# Reading substitutions in a minibinder against RecX

The target was the regulatory protein RecX from Prevotellamassilia, possibly just one domain of it. The site was a mostly helical surface with a short loop, mixing charged and hydrophobic side chains.

Target sequence: MNNPLFWAAKLCAAREYCSDDIRRKLIQKSIAPKEADELCRQLKEKGFLDDQRYARAYVADKYRFNHWGRVKIRFMLRSKRLPEELIDEALAGIDEEAYLEALGDFLIGRLKTLGDKATEEDAWKVARSAINRGYESALVAKVMEERVSKFLKEQED

The starting binder was a 74-residue, three-helix design: LRQSFRSALLTLAEEYAEEAKEHGSEAALEAYERFVSIARSTDDLDEIGSAKDTFMEPMFGIELKLEEEEDDDE

Computed backbone of the complex, before any changes:
Amino acid sequence: MNNPLFWAAKLCAAREYCSDDIRRKLIQKSIAPKEADELCRQLKEKGFLDDQRYARAYVADKYRFNHWGRVKIRFMLRSKRLPEELIDEALAGIDEEAYLEALGDFLIGRLKTLGDKATEEDAWKVARSAINRGYESALVAKVMEERVSKFLKEQED
Amino acid sequence: LRQSFRSALLTLAEEYAEEAKEHGSEAALEAYERFVSIARSTDDLDEIGSAKDTFMEPMFGIELKLEEEEDDDE
Repeated sequence: MNNPLFWAAKLCAAREYCSDDIRRKLIQKSIAPKEADELCRQLKEKGFLDDQRYARAYVADKYRFNHWGRVKIRFMLRSKRLPEELIDEALAGIDEEAYLEALGDFLIGRLKTLGDKATEEDAWKVARSAINRGYESALVAKVMEERVSKFLKEQED
Repeated sequence: LRQSFRSALLTLAEEYAEEAKEHGSEAALEAYERFVSIARSTDDLDEIGSAKDTFMEPMFGIELKLEEEEDDDE
């Protein structure tokens, strides 16, 4: 491959990548691992790669547009070899109160689509959907107790 | 809800373990067995919840692997 730094910089100019993404693409193009590491260092120095910037953008995108919870986002960022400190910082950018409200609204909204006599069993089926989106299981249980149990109890009365 | 919390998470884990068998994920089946052991050995809801979240990692890994196979062509 001719001029791998230019090739990789062109990729980074087109969209955001983390260092591990570019490293793997370079190795797939038969660049030796040590050379790929040096190329990533140069790309970071020039501002084409910034793993903190990447993590922040990833969290914002997946939370806002894919409606993922933090467990799923964290797993996906770990699979990209991002350090835990960067992942923690990026996830902390999600407002905790808004996160809890979105989860509660999701649970109640899904329950309402099941009809007027949704049961506690139905509530736990909806909880599976939230856990599958990556919301923390203990948090889902707490929101179930606080919002959904009261909702179902009022429905019976 | 505390008693139904353990039961609900165990039921959900069984559903995910069935999916893991279909995809041949040994890691997900091992994680299922570890979760079940923890869920039956404690009444601490935060511990049970944390164990369940750890079990979700192999399931997210299956989803990621399938997406990578579809997107290999750039």

Every structure here was computed, and every binding outcome was inferred from those models without any measurement. Each candidate was built on the baseline, meaning the best design so far. Substitutions always refer to the binder, and target residues are marked as such.

## 1. Glu15Tyr

Glu15, in helix 1, formed a salt bridge with target Arg128. In the prediction, Glu15Tyr seemed to hurt binding badly. No reliable complex emerged, plausibly because a neutral ring could not replace the charge pairing.

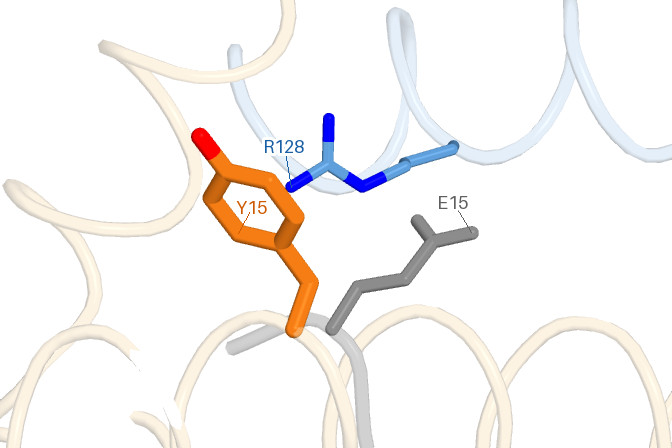
Glu15Tyr overlaid on the baseline pose near Arg128, with the old side chain gray, the new one orange and target residues blue. In every panel, a dashed line is a polar contact in that particular model; some don't hold up in repeat predictions, and the text doesn't count them.

## 2. Asp53Arg

Asp53, in helix 3, lay against target Val71 and Glu136 and hydrogen-bonded to target Ser137, including its backbone. Predicted engagement was greatly reduced, and the placement became uncertain. A short carboxylate can accept hydrogen bonds from a loop backbone, a job the long, positive arginine probably could not do.

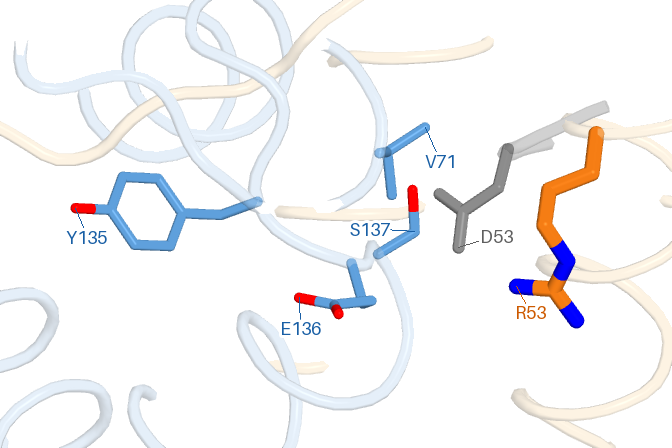
Asp53Arg overlaid on the baseline pose beside target Val71, Glu136 and Ser137.

## 3. Ala8Ile + Glu19Trp + Asp53Lys + Glu57Thr

Ala8 touched target Trp124, Glu19 paired with target Arg128, Asp53 held the target loop, and Glu57 rested on target Phe75. Under these substitutions, computed affinity fell steeply and no dependable pose remained. Another positive residue at 53 was a suspect, though all four shared the result.

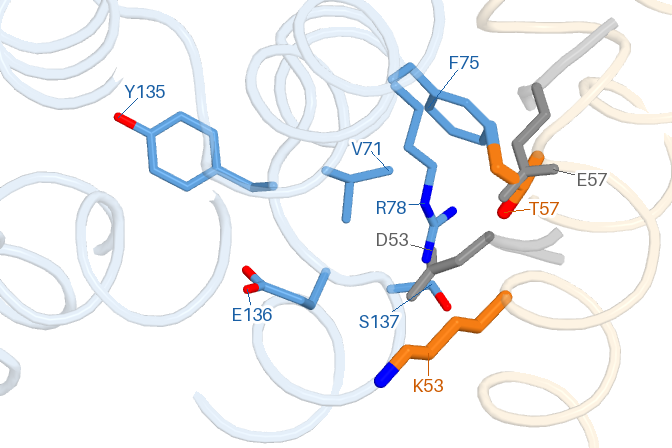
Asp53Lys and Glu57Thr with target Val71, Phe75, Arg78 and Ser137.

## 4. Leu1Phe + Ser7Lys + Glu19Leu + Glu70Ala

Leu1, in the N-terminal loop, touched target Glu120 and Glu145, and Glu19 bridged to target Arg128. Ser7 and Glu70 had no lasting contacts. Against the baseline, this candidate was predicted to be about equivalent and was not kept.

Phe1 met target Trp124, Met144 and Glu145, Leu12 gained target Ile131, and Leu19 made no stable contact. Either the lost salt bridge mattered little or the new packing offset it.

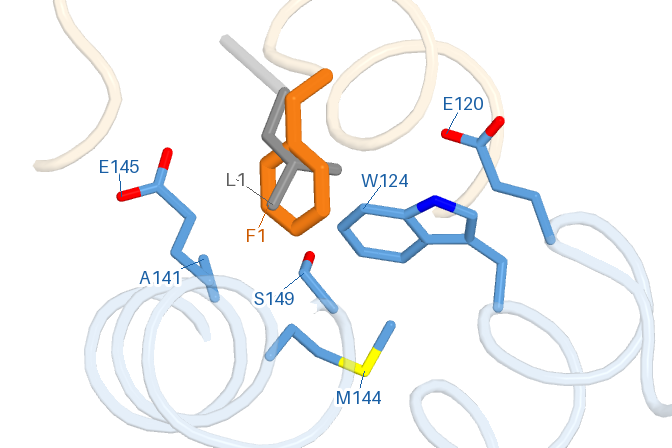
Leu1Phe among target Glu120, Trp124, Met144 and Glu145.

## 5. Leu12Ile + Tyr16Phe + Glu19Tyr + Phe60Met

Leu12, Tyr16 and Glu19 all contacted target Arg128, while Phe60 covered target Val71, Lys72 and Phe75. Together, the substitutions weakened the modelled interaction and left the pose unresolved. Disturbing two patches at once may have been too much.

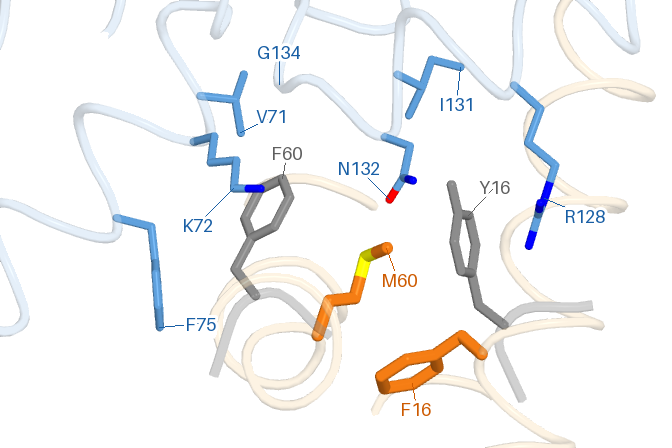
Phe60Met and Tyr16Phe overlaid on the baseline pose near target Val71, Lys72, Phe75 and Arg128.

## 6. Leu9Met + Asp46Leu + Asp53Met + Phe60Met

Leu9 grazed target Ile131 and Ser137, and Asp46 grazed target Ala138. Asp53 and Phe60 held the target's loop and Phe75 patch, respectively. Expected binding was much weaker than the baseline's, with no trustworthy docking. Losing Asp53's hydrogen bonds and Phe60's ring could explain that, but nothing was isolated.

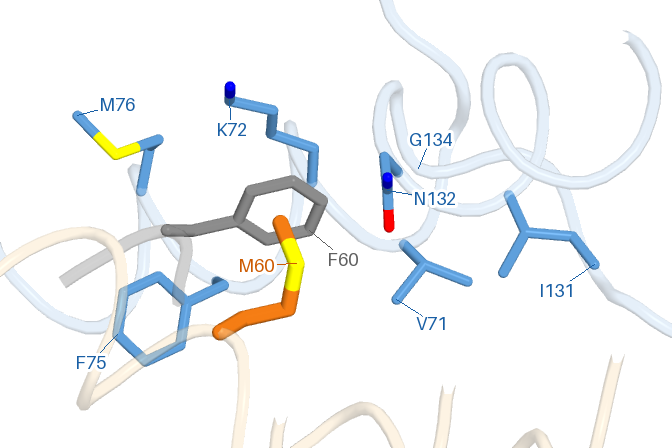
Phe60Met beside target Val71, Lys72, Phe75 and Met76.

## 7. Leu1Phe + Ser4Lys + Tyr16Lys + Asp46Asn

Leu1 touched target Glu120 and Glu145, and Tyr16 leaned on target Arg128. Ser4 brushed target Glu120 and Trp124, and Asp46 brushed target Ala138. This set seemed to help predicted binding, and it became the baseline.

Phe1 packed against target Trp124, Ala141 and Glu145. Lys4 lay along target Trp124 and formed a salt bridge with target Glu120, while Leu12 gained target Ile131. Lys16 only skimmed target Asn132, and Asn46 changed little. A better-anchored N-terminus was a plausible reason, although Phe1 had brought no net gain in candidate 4.

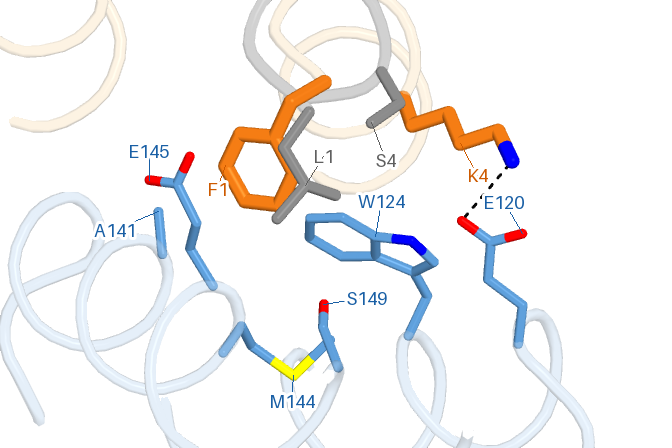
Leu1Phe and Ser4Lys near target Glu120, Trp124, Ala141 and Glu145.

## 8. Phe1Leu + Lys4Ser + Phe5Met + Gly49Ala

Phe1, Lys4 and Phe5 surrounded target Trp124, and Gly49 sat lightly against target Ser137 and Ala138. Computed engagement dropped sharply, and the complex was no longer well defined. Removing two rings and a salt bridge probably loosened the N-terminal grip.

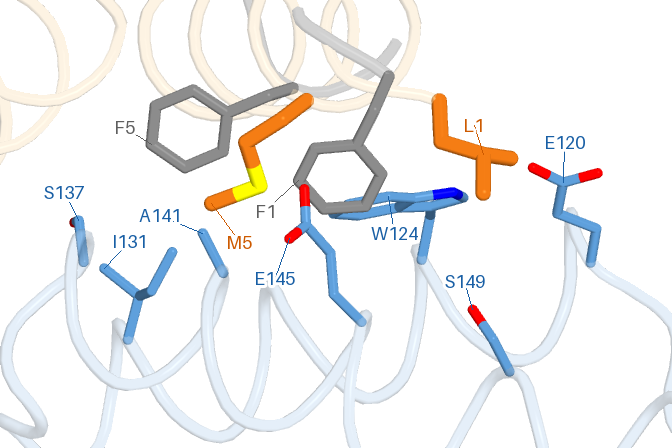
Phe1Leu and Phe5Met with target Trp124, Ser137, Ala141 and Glu145.

## 9. Glu57Thr

In this baseline, Glu57 rested on target Phe75 and paired with target Arg78. Under Glu57Thr, predicted affinity moved far downward, without a credible pose. Short, neutral threonine presumably could not replace the link to the arginine.

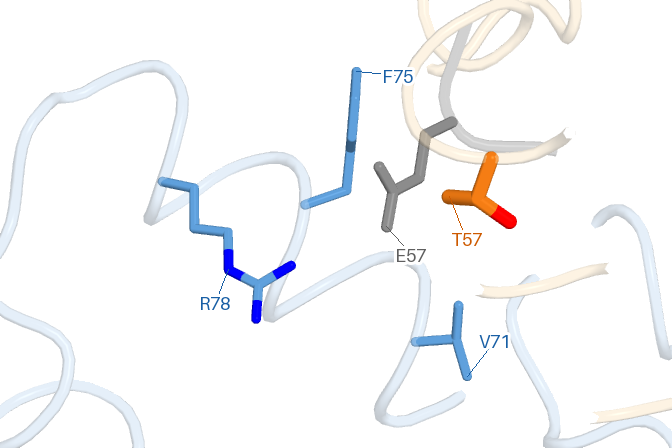
Glu57Thr near target Val71, Phe75 and Arg78.

## 10. Leu9Ile

Leu9, in helix 1, packed against target Ser137. Compared with the baseline, Leu9Ile was predicted to bind far more weakly and could not be placed reliably. Isoleucine is similarly hydrophobic but branches next to the backbone, so shape or helix preference was the likely problem.

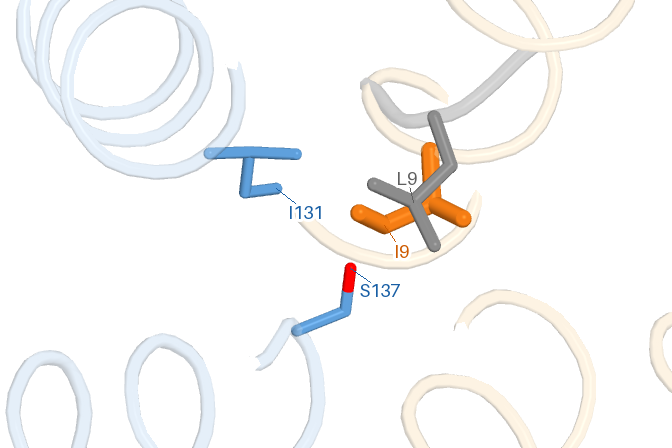
Leu9Ile beside target Ile131 and Ser137.

## 11. Phe5Met + Leu9Gln + Phe60Asn + Leu64Phe

Phe5 touched target Trp124, Ser137 and Ala141, and Leu9 touched target Ser137. Phe60 covered the target's Phe75 patch, and Leu64 met target Met76. These substitutions severely weakened the modelled interaction, leaving no settled pose. Polar amides at two packing positions may have cost too much hydrophobic contact.

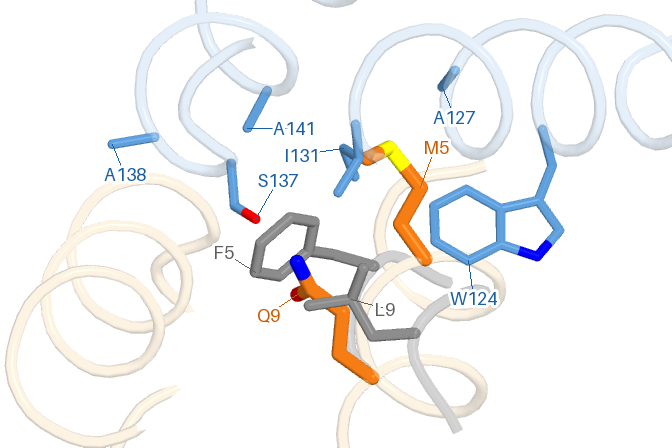
Phe5Met and Leu9Gln among target Trp124, Ile131, Ser137 and Ala141.

## 12. Arg40Gln + Glu57Thr + Glu68Leu + Asp71Glu

Of these binder residues, only Glu57 consistently touched the target, at Phe75 and Arg78. Expected binding was weaker than the baseline's.

Thr57 kept target Phe75 but lost the salt bridge. Leu68 grazed target Arg24, and Glu71 paired with target Arg15 while sitting near the like-charged target Asp21. These additions may have softened the loss seen with Glu57Thr alone.

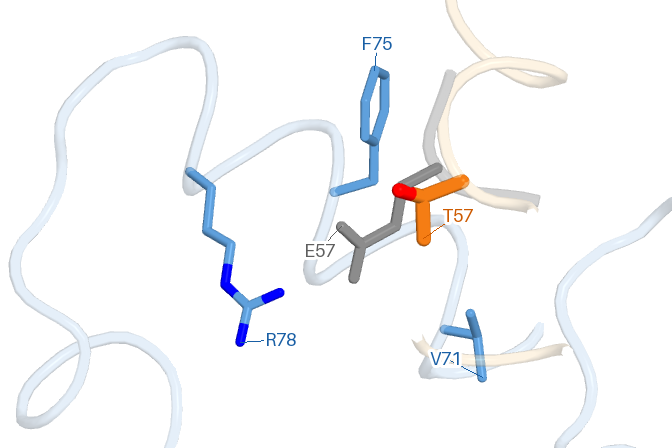
Glu57Thr with target Val71, Phe75 and Arg78.

## 13. Gly61Leu

Gly61, in helix 3, made only slight contact with target Phe75. In the prediction, Gly61Leu seemed not to matter much, so the baseline stayed.

Leu61 did pack against that ring, and contacts such as Glu15's bridge to target Arg128 appeared. However, Lys4, Leu12 and Phe60 each lost some packing, so the gains and losses may have cancelled.

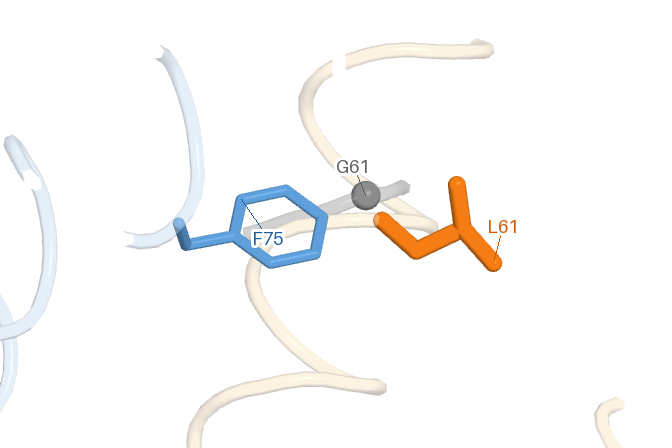
Gly61Leu beside target Phe75.

## 14. Phe1Trp + Met56Phe + Phe60Lys + Glu70Gly

Phe1 touched target Trp124, Ala141 and Glu145, and Met56 skimmed target Ile131 and Asn132. Phe60 contacted a patch including target Lys72, while Glu70 had no regular partner. Predicted engagement was much reduced, with no convincing pose. Lys60 may have repelled target Lys72, or the larger rings may have crowded the interface.

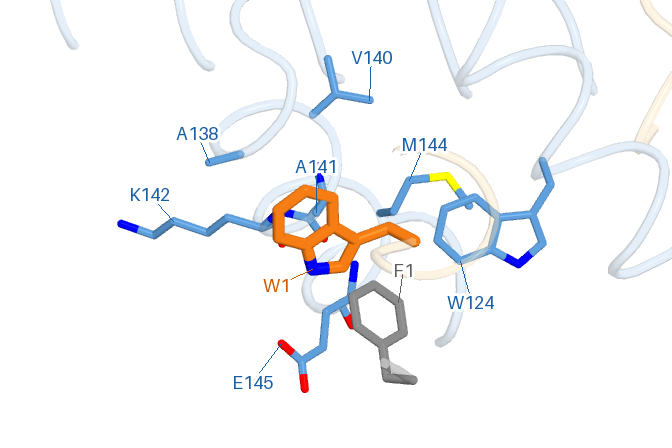
Phe1Trp overlaid on the baseline pose near target Trp124, Ala141, Met144 and Glu145.

## 15. Leu9Met

Leu9 still packed against target Ser137. Under Leu9Met, computed affinity moved upward, and this became the baseline.

Met9 reached target Trp124 and Ile131. Phe1 gained target Glu120, Ala123 and Val148 but lost its packing on target Glu145, and Lys4's packing faded. A flexible, unbranched, nonpolar chain apparently fitted this spot better than leucine or isoleucine. Other substitutions had probably masked that benefit in candidate 6.

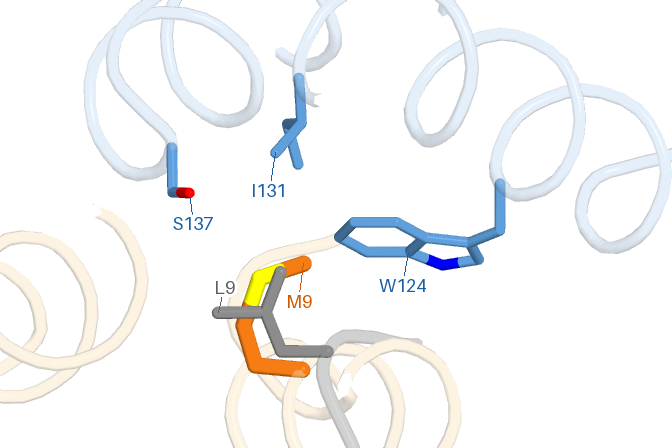
Leu9Met with target Trp124, Ile131 and Ser137.

## 16. Leu12Phe + Glu15Lys + Glu57Ile + Phe60Leu

Leu12 and Glu15 engaged target Arg128, Glu57 paired with target Arg78, and Phe60 covered the target's Phe75 patch. Against the baseline, predicted binding was far weaker and the docking uncertain. Removing both acids, with one turned positive beside an arginine, was a likely contributor.

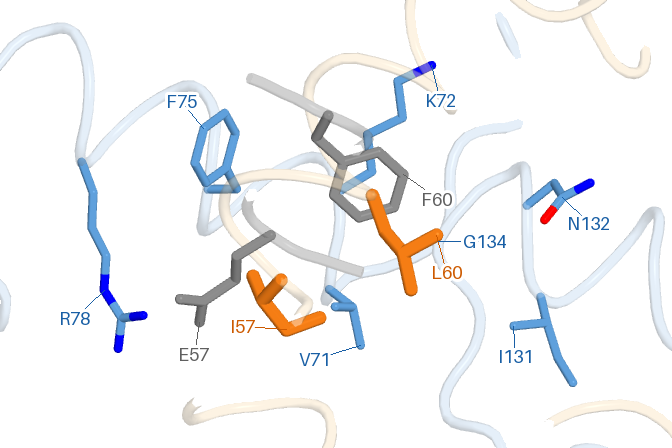
Phe60Leu and Glu57Ile overlaid on the baseline pose near target Val71, Lys72, Phe75 and Arg78.

## 17. Arg2Asn + Lys4Phe + Phe5Met + Phe60Gln

Arg2 brushed target Glu145, and Lys4 brushed target Glu120 and Trp124. Phe5 lay on target Ser137, Ala138 and Ala141, and Phe60 on the target's Phe75 patch. The combination greatly weakened the modelled interaction, and no clear pose survived. Losing both packed rings was a plausible cause.

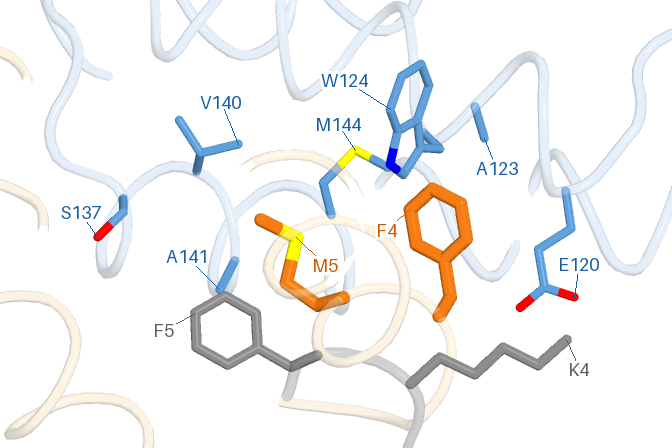
Phe5Met and Lys4Phe near target Glu120, Trp124, Ser137 and Ala141.

## 18. Thr11Ile + Lys21Arg + Ser41Gly + Leu45Val

Thr11, Lys21 and Ser41 had no persistent target contacts, and Leu45 only grazed target Ala138. Expected binding was stronger than the baseline's, and the set was kept.

Val45 still grazed that alanine, the other three stayed off the interface, and Met56 lost its packing on target Asn132. The contacts did not explain the gain.

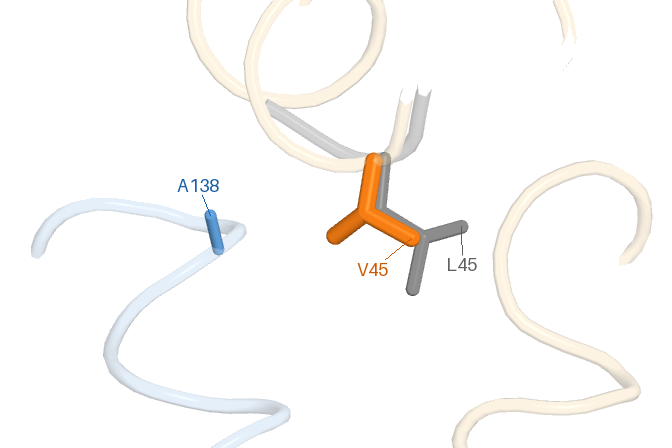
Leu45Val beside target Ala138.

## What the predictions favored

Candidate 18 was the best design overall, with a confidently modelled interface and predicted binding far better than the start's. It carried Leu1Phe + Ser4Lys + Leu9Met + Thr11Ile + Tyr16Lys + Lys21Arg + Ser41Gly + Leu45Val + Asp46Asn.

Final sequence: FRQKFRSAMLILAEEKAEEAREHGSEAALEAYERFVSIARGTDDVNEIGSAKDTFMEPMFGIELKLEEEEDDDE

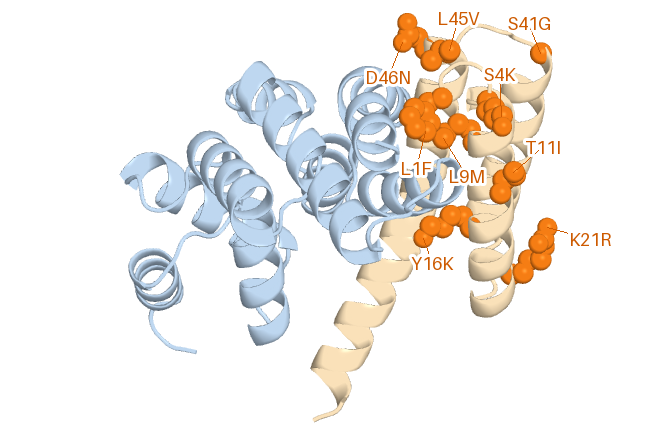
The final complex, with the target pale blue, the binder pale orange and side chains that differ from the start as orange spheres.

On helix 1 and the N-terminus, the predictions favored nonpolar packing around target Trp124, Ile131 and Ala141, supplied by Phe1, Phe5, Ala8 and the flexible Met9. Leu12 and an acid at 15 engaged target Arg128.

On helix 3, they favored Asp53 for hydrogen bonding to target Ser137 and Glu57 for pairing with target Arg78. Phe60 covered target Val71, Lys72 and Phe75, flanked by Glu63 on target Lys72 and Leu64 on target Met76. Every candidate that replaced Phe5 or Phe60 fared worse, although neither was changed alone.

The clearest things to avoid were losing the acids at 15, 53 or 57 and putting isoleucine at 9. Extra bulk at 61 brought no predicted benefit.